# A nanobody on an HMA domain: reading the interface residue by residue

The target is an HMA domain-containing protein from Mycoplasmatota, possibly one domain of a longer protein.

Target sequence: MDMEKHMSIKGITCAGCLNRIDQGLKALGVFKFDYDFVNHDALIFYDDEDTSIDEIIKTINDMGYEANSI

Starting nanobody, numbered straight along the chain: QVQLVESGGGLVQPGGSLRLSCAASGSGLTLRPAGWYRQAPGEQRESVASMSYHGNTYYADSVKGRFTISRDNAKNTVALQMNSLKPEDTAVYYCHARIRVRGRLGSYWGQGTQVTVSS

This is the structural model for those sequences.
Amino acid sequence: MDMEKHMSIKGITCAGCLNRIDQGLKALGVFKFDYDFVNHDALIFYDDEDTSIDEIIKTINDMGYEANSI
Amino acid sequence: QVQLVESGGGLVQPGGSLRLSCAASGSGLTLRPAGWYRQAPGEQRESVASMSYHGNTYYADSVKGRFTISRDNAKNTVALQMNSLKPEDTAVYYCHARIRVRGRLGSYWGQGTQVTVSS
Repeated sequence: MDMEKHMSIKGITCAGCLNRIDQGLKALGVFKFDYDFVNHDALIFYDDEDTSIDEIIKTINDMGYEANSI
Repeated sequence: QVQLVESGGGLVQPGGSLRLSCAASGSGLTLRPAGWYRQAPGEQRESVASMSYHGNTYYADSVKGRFTISRDNAKNTVALQMNSLKPEDTAVYYCHARIRVRGRLGSYWGQGTQVTVSS
């Protein structure tokens, strides 16, 4: 089922950091990632049979950022 | 052992077209999200296009309107139609997919196929 999830992501300081996260999420099957630099949150769109919110959060955290569902 | 095998790369003139194909080898597997990445010498690998199992797509801004990703779930293949090719598209193109085998989901990369756009 296609999912839309809202999360906070702390530690993103530049566009290059965002690109690295975006590519890591695309590799999991995330097909849209909209990050808001003002509020430090994101909308993430994925198929829950391709990946999970827990796997997405772990992937972001493994890169050194802090992701939490909201 | 599961492998992703790319084909269709080559040399083409600017404005030309190529079609890349990627097939998962093995039995009892399901190709889940799949896509194409590329890397030019001295550059970071970048996502070009990807598709979820149910057909949701992503395209990099630099290829929108020129490249089309497609998949055949019965054959466990994903393809990239590349039209209006430019010298900037020159890179090694890699297939990436997540593949479910016996209920386990893993990530796999192909070996890469060279695409060269030059007169």

Every structure and every ranking below is computed, not measured, so any statement about binding is a prediction.

## CDR3 beside the target's acidic loop

What happens with histidine in place of Leu105? This CDR3 leucine makes only marginal contact with Glu49 and Asp50, two acidic residues in a loop of the target. The parent sequence, always the best-ranked design so far, is here the starting nanobody.

The design ranks level with the parent sequence, which stays unchanged. His105 touches the same two target residues just as lightly. Elsewhere, the binder's Arg32 gains a salt bridge with the target's Asp47, without a visible gain in rank. A side chain that contributes little contact can probably be exchanged at little cost, which would fit this result.

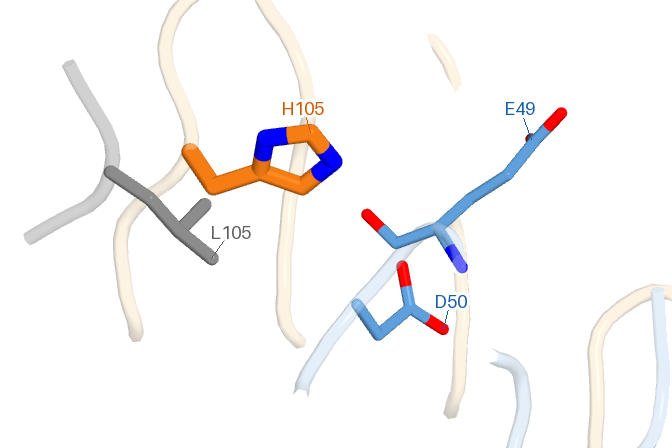
Close-up of histidine in place of Leu105, with the target's Glu49 and Asp50; the old side chain is gray, the new one orange and the target's residues blue. In every panel, a dashed line is a polar contact in that particular model; the text goes by what most predictions agree on, which may be fewer bonds.

## CDR2 facing the target's helix and strand

Does isoleucine in place of Tyr58 suit this surface? In the parent sequence, the CDR2 tyrosine rests against Lys26, on a helix of the target.

This design ranks higher, and Ile58 is carried forward. The new side chain leaves Lys26 and sits against Phe31, on a neighboring strand of the target. Nonpolar isoleucine next to an aromatic ring is a plausible reason for the gain. Two other changes accompany it, though: Arg32 gains a salt bridge with the target's Asp47, and Leu105 now lies against Asp50.

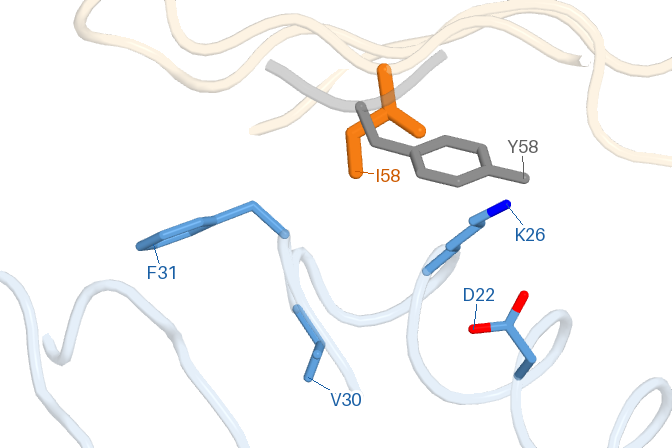
Close-up of isoleucine in place of Tyr58, with the target's Asp22, Lys26, Val30 and Phe31.

And arginine in place of Tyr53, also in CDR2? In the starting nanobody this tyrosine's backbone hydrogen-bonds to the target's Asp50, but in the current parent sequence the residue has no steady contact with the target.

The substitution ranks higher and joins Ile58 in the parent sequence. Yet Arg53 has no steady target contact either. What appears is in CDR3, where the side chains of His96 and Ser107 each form a hydrogen bond to the backbone of the target's Ala27. How a change at position 53 would bring that about is not something the contacts explain.

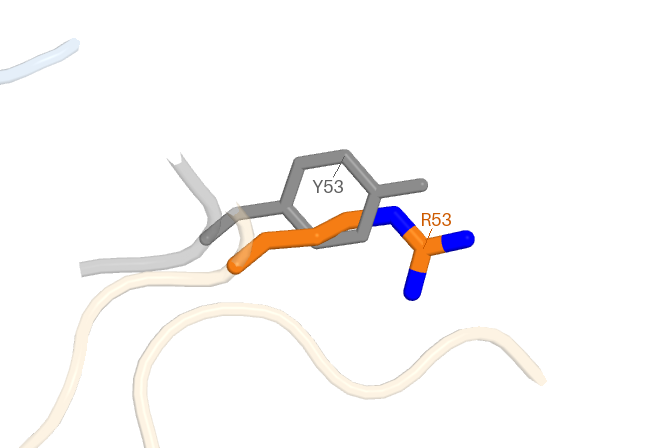
Close-up of arginine in place of Tyr53, where no target residue is close enough to be drawn.

## CDR3 and CDR1 around Asp47, Glu49 and Asp50

Can position 105 hold an aromatic ring, with tyrosine in place of Leu105? The leucine now has a firmer role than at the start, lying against the target's Asp50.

The design ranks far lower, so leucine stays. The prediction settles on no dependable placement for the complex, and the new contacts can't be read. Tyrosine is larger than leucine and carries a polar hydroxyl; its size may be hard to accommodate here, though that is only an inference.

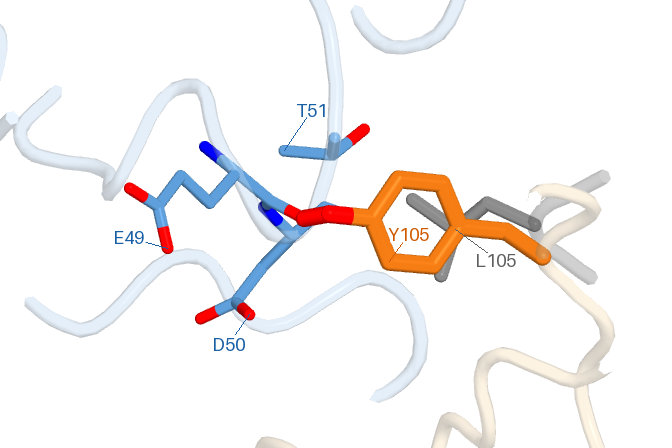
Close-up of tyrosine in place of Leu105, with the target's Glu49, Asp50 and Thr51.

Is a positive charge all that matters at position 32, so that lysine in place of Arg32 would do? The CDR1 arginine forms salt bridges with two acidic residues of the target, Asp47 and Asp50.

Ranking far lower than the parent sequence, the lysine design is not kept. No trustworthy arrangement of the two proteins emerges, so there are no contacts to compare. Both side chains are positively charged, so charge alone seems not to be enough. Arginine spreads its charge over a larger group, which may help it serve two acidic partners at once.

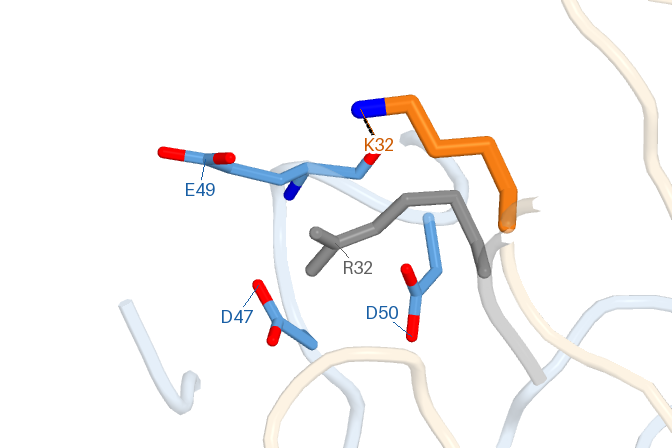
Close-up of lysine in place of Arg32, with the target's Asp47, Glu49 and Asp50.

What does tyrosine do in place of Arg100? From CDR3, this arginine's side chain hydrogen-bonds to the backbone of the target's Glu49.

The result ranks far lower, and Arg100 remains. Where the tyrosine variant would sit on the target is left uncertain. Tyrosine can still form hydrogen bonds, but it lacks arginine's positive charge, a likely disadvantage beside an acidic loop.

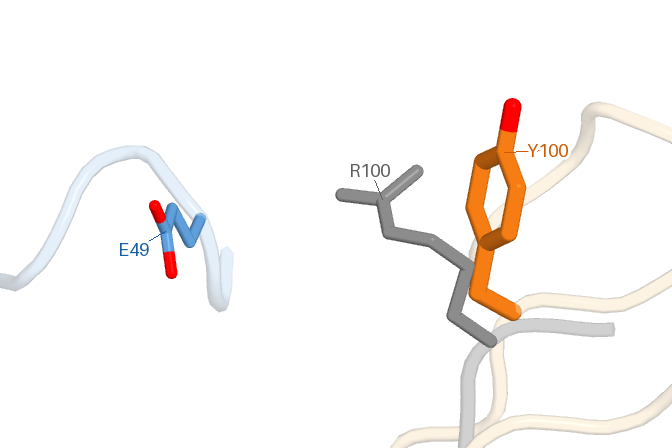
Close-up of tyrosine in place of Arg100, with the target's Glu49.

Would a smaller, more polar residue work at position 105, with threonine in place of Leu105? The parent sequence still has the leucine against the target's Asp50.

Again the rank falls far below the parent sequence, which keeps its leucine. The modelled complex is too uncertain to show what Thr105 touches. Threonine offers less nonpolar surface than leucine, and that may be part of the cost. The earlier histidine held level, but in the starting nanobody, where Leu105 had little contact to lose.

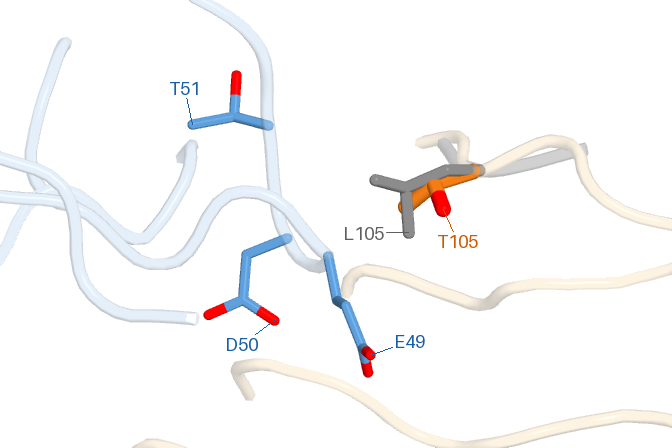
Close-up of threonine in place of Leu105, with the target's Glu49, Asp50 and Thr51.

## CDR3 and CDR1 between the target's helices and loops

How does asparagine fare in place of Arg98? Few residues in the parent sequence do as much as this CDR3 arginine. Its side chain hydrogen-bonds to the backbone of the target's Leu28 and Asp50, lies against Leu28, and forms a salt bridge with Glu55 on a helix.

The asparagine design ranks far lower and is set aside. The model offers no reliable position for it. Asparagine is polar but shorter and uncharged, so it can't replace the salt bridge with Glu55, which probably accounts for some of the loss.

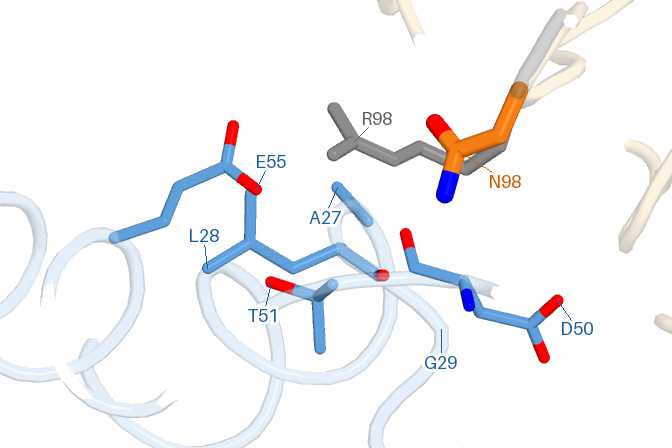
Close-up of asparagine in place of Arg98, laid onto the earlier design's pose, with the target's Ala27, Leu28, Gly29, Asp50, Thr51 and Glu55.

Can another compact nonpolar residue, valine, stand in place of Pro33? The CDR1 proline touches Gly29 and Asp50, which lie in two loops of the target.

It ranks far lower, leaving proline in the parent sequence. With no settled pose, the model can't say which contacts valine would make. Since both residues are nonpolar and fairly small, that general character is evidently not sufficient here; the contacts don't reveal what else proline supplies.

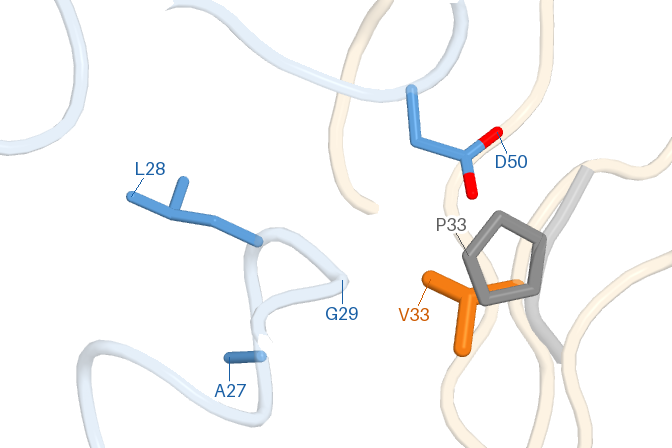
Close-up of valine in place of Pro33, with the target's Ala27, Leu28, Gly29 and Asp50.

What if position 32 is polar but neutral, with threonine in place of Arg32? The arginine's salt bridges to the target's Asp47 and Asp50 are what is at stake.

This substitution also ranks far lower, and the arginine stays. The computed placement is unreliable, so any contacts of Thr32 remain unknown. Threonine is short and has no charge to pair with the two aspartates, a plausible reason for the drop.

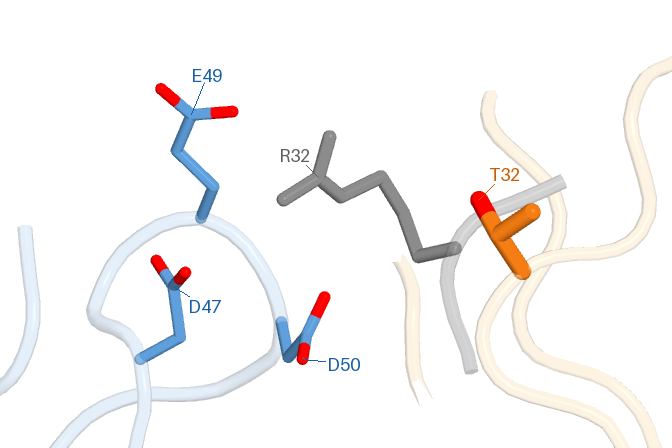
Close-up of threonine in place of Arg32, with the target's Asp47, Glu49 and Asp50.

What follows from reversing the charge at position 98, with glutamate in place of Arg98? The arginine there pairs with the target's Glu55, besides its contacts with Leu28 and the backbone of Asp50.

The design ranks far lower; Arg98 is retained. No confident binding arrangement is predicted. A negative side chain near Glu55 would be expected to repel it rather than pair with it, which fits the outcome.

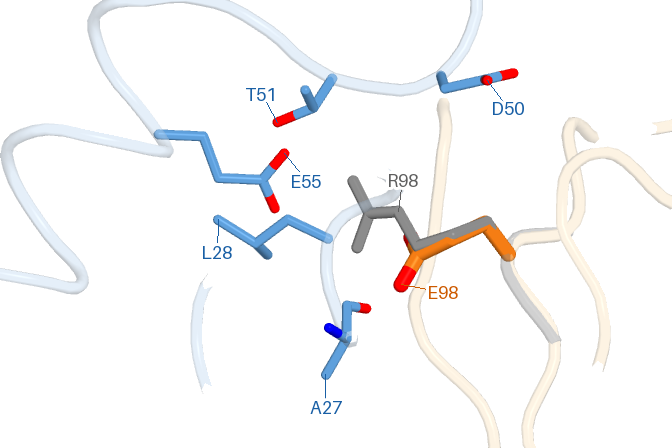
Close-up of glutamate in place of Arg98, laid onto the earlier design's pose, with the target's Ala27, Leu28, Asp50, Thr51 and Glu55.

Could a nonpolar side chain replace the charge instead, with leucine in place of Arg32? The same two salt bridges, to the target's Asp47 and Asp50, depend on this residue.

Leucine ranks far lower than the parent sequence and goes no further. Once more the model can't place the binder with assurance. A nonpolar side chain has nothing to pair with acidic groups, so it is probably a poor match for this part of the target.

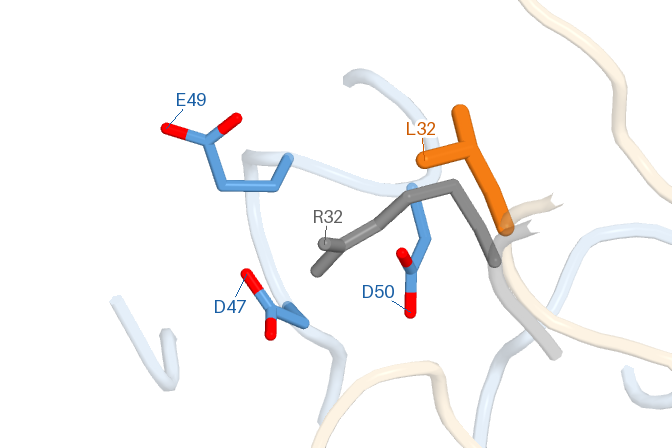
Close-up of leucine in place of Arg32, with the target's Asp47, Glu49 and Asp50.

What does trimming the side chain do, with alanine in place of Pro33? The proline lies against the target's Gly29 and Asp50.

The alanine design ranks far lower, so the parent sequence is unchanged. Its pose is too doubtful for contacts to be assigned. Alanine is smaller and would be expected to cover less of the target, but valine, which is bulkier, fares no better in kind, so lost size can't be the whole story.

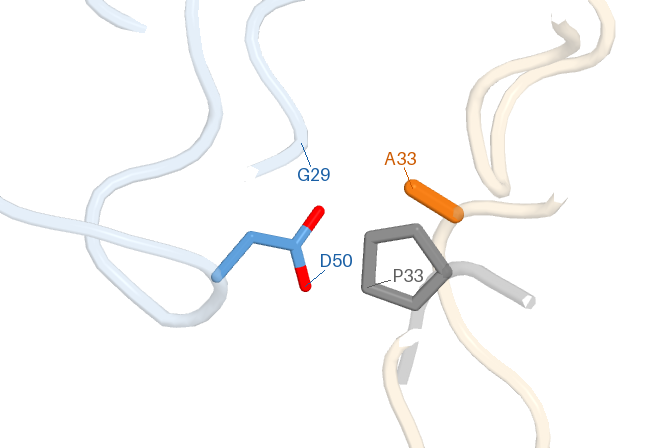
Close-up of alanine in place of Pro33, with the target's Gly29 and Asp50.

Is there room for a long, charged residue near Ala27, with arginine in place of Ser107? The side chain of this CDR3 serine hydrogen-bonds to the backbone of Ala27, on the target's helix.

The substitution ranks far lower, and serine keeps its place. The prediction gives no firm position for the complex. Arginine is much larger than serine, and its bulk may not fit so close to the helix.

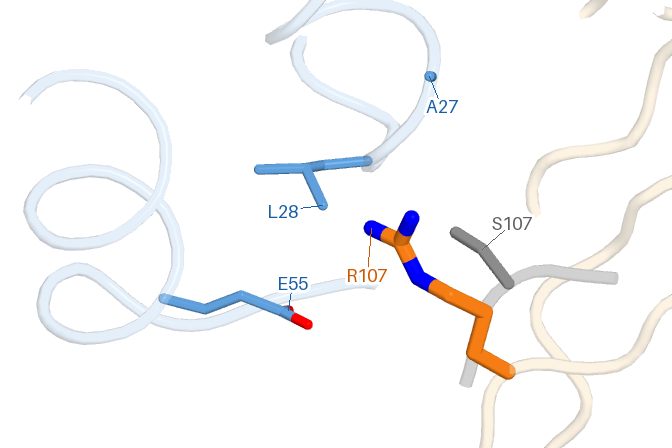
Close-up of arginine in place of Ser107, with the target's Ala27, Leu28 and Glu55.

## CDR2 near Asp2 and Phe31

What does arginine bring in place of Asn56? In the starting nanobody this CDR2 asparagine hydrogen-bonds to the target's Asp2 and rests against Phe31, but in the current parent sequence it has no steady contact with the target.

The design ranks higher, and Arg56 enters the parent sequence alongside Ile58 and Arg53. The new side chain forms a salt bridge with Asp2 and lies against Phe31. Opposite charges meeting at Asp2 offer a likely reason for the improvement.

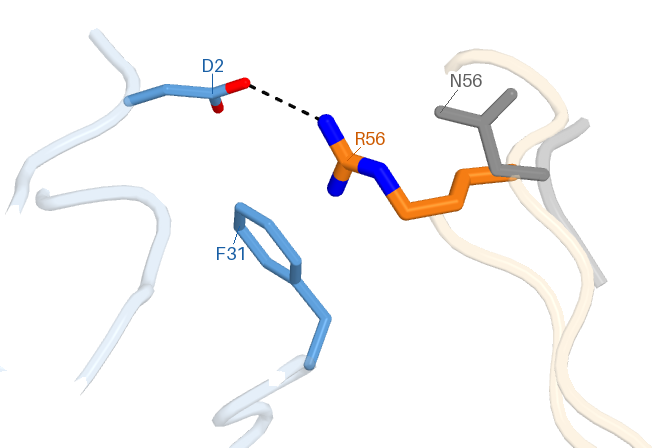
Close-up of arginine in place of Asn56, with the target's Asp2 and Phe31.

## CDR1 at the acidic cluster, with Arg56 in place

Does lysine in place of Arg32 behave differently in this new background? The arginine bridges to the target's Asp47 and Asp50 and also lies against Glu49.

It ranks lower, though not by the wide margin seen before, and arginine stays. This time the contacts can be read: Lys32 forms a salt bridge with Glu49 alone, and the binder's Arg100 loses its hydrogen bond to the backbone of Glu49. Lysine keeps the charge but engages fewer acidic partners, which probably explains part of the fall.

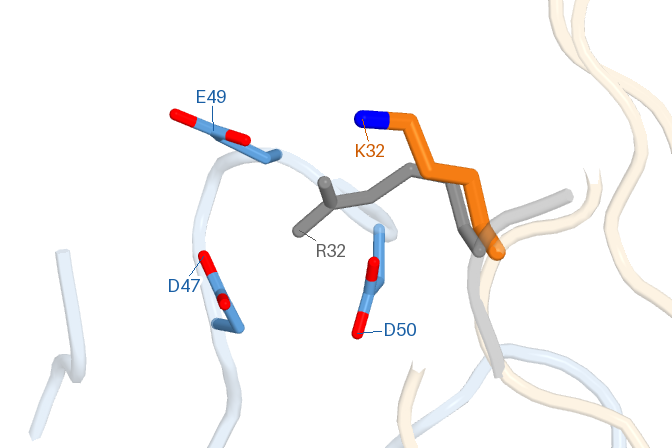
Close-up of lysine in place of Arg32 in the later parent sequence, with the target's Asp47, Glu49 and Asp50.

## CDR2 and CDR1 at opposite sides of the contact

Would a nonpolar residue serve at position 56, with isoleucine in place of Arg56? The arginine holds a salt bridge with the target's Asp2 and lies against Phe31.

The isoleucine design ranks far lower, and Arg56 is kept. Ile56 makes no steady contact, even with Phe31, and the bond from the binder's Ser107 to the backbone of Ala27 disappears as well. Isoleucine can't pair with Asp2, so losing that charge is a reasonable partial explanation.

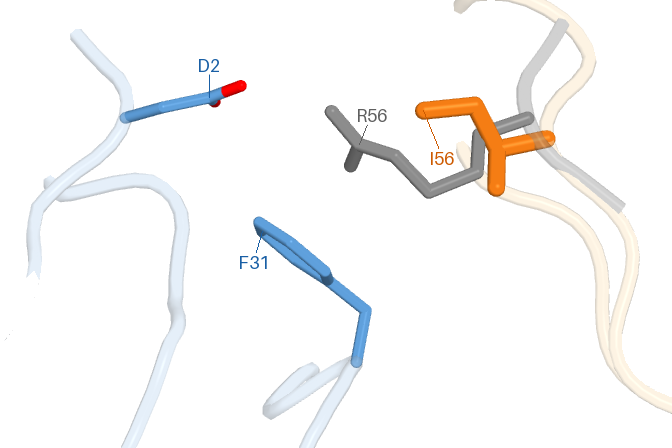
Close-up of isoleucine in place of Arg56, with the target's Asp2 and Phe31.

What does a larger nonpolar residue do at position 33, with leucine in place of Pro33? The proline still touches the target's Gly29 and Asp50.

Leucine ranks far lower, and the parent sequence stands. Leu33 stays against Asp50 and its backbone hydrogen-bonds to that residue, but contact with Gly29 is gone. The neighbors suffer too: Arg32 loses its salt bridges with Asp47 and Asp50, and Arg100 its bond to the backbone of Glu49. Leucine's extra bulk may disturb this crowded area.

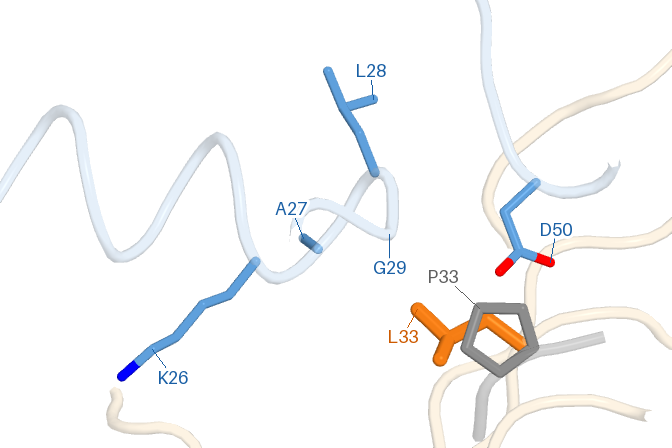
Close-up of leucine in place of Pro33, with the target's Lys26, Ala27, Leu28, Gly29 and Asp50.

## The best-ranked design as a whole

The overall best design carries three substitutions: Arg53, Arg56 and Ile58, all in CDR2. It ranks far higher than the starting nanobody, and its predicted interface is held with moderate confidence.

Best-ranked sequence: QVQLVESGGGLVQPGGSLRLSCAASGSGLTLRPAGWYRQAPGEQRESVASMSRHGRTIYADSVKGRFTISRDNAKNTVALQMNSLKPEDTAVYYCHARIRVRGRLGSYWGQGTQVTVSS

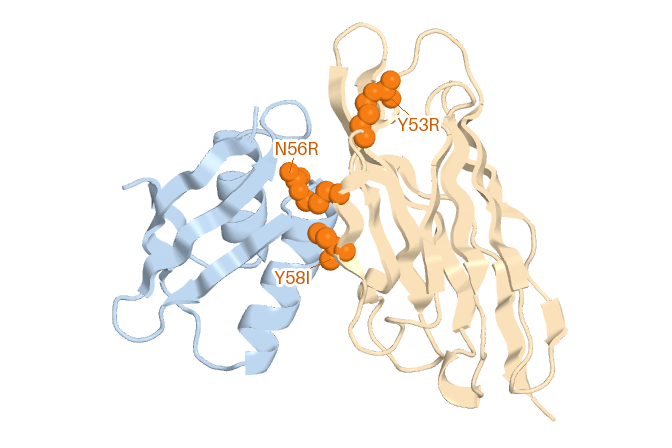
The whole final complex, with the target pale blue, the binder pale orange, and the side chains that differ from the start shown as orange spheres.

## What this target wants from a binder

The predictions favor positive charge where the target is acidic. At position 32, arginine facing Asp47, Glu49 and Asp50 outranks lysine, threonine and leucine, so both the charge and the particular side chain seem to matter. At position 98, a long positive side chain reaching Leu28, Asp50 and Glu55 is favored over short asparagine or negative glutamate. Arg100, beside Glu49, outranks tyrosine, the only alternative tried there.

In CDR2, arginine at position 56 is favored over both asparagine and isoleucine, most likely for its pairing with Asp2. Isoleucine at 58 suits the nonpolar face of Phe31 better than tyrosine does, although other contacts shift with it. Arginine at 53 also ranks above tyrosine, but for no reason visible in the contacts.

Small, close-fitting positions call for restraint. Proline at 33 outranks valine, alanine and leucine, so it is best left alone even though its advantage isn't fully explained. Serine at 107, bonded to the backbone of Ala27, is favored over bulky arginine. At 105, leucine outranks tyrosine and threonine; histidine matches it only in the starting nanobody, and is untested in the later ones.

For a new binder, then, the predictions favor arginines aimed at the acidic residues, a nonpolar side chain against Phe31, and a small hydrogen-bonding residue by Ala27. They advise against removing or reversing charge at 32, 98 or 56, and against adding bulk at 33 or 107.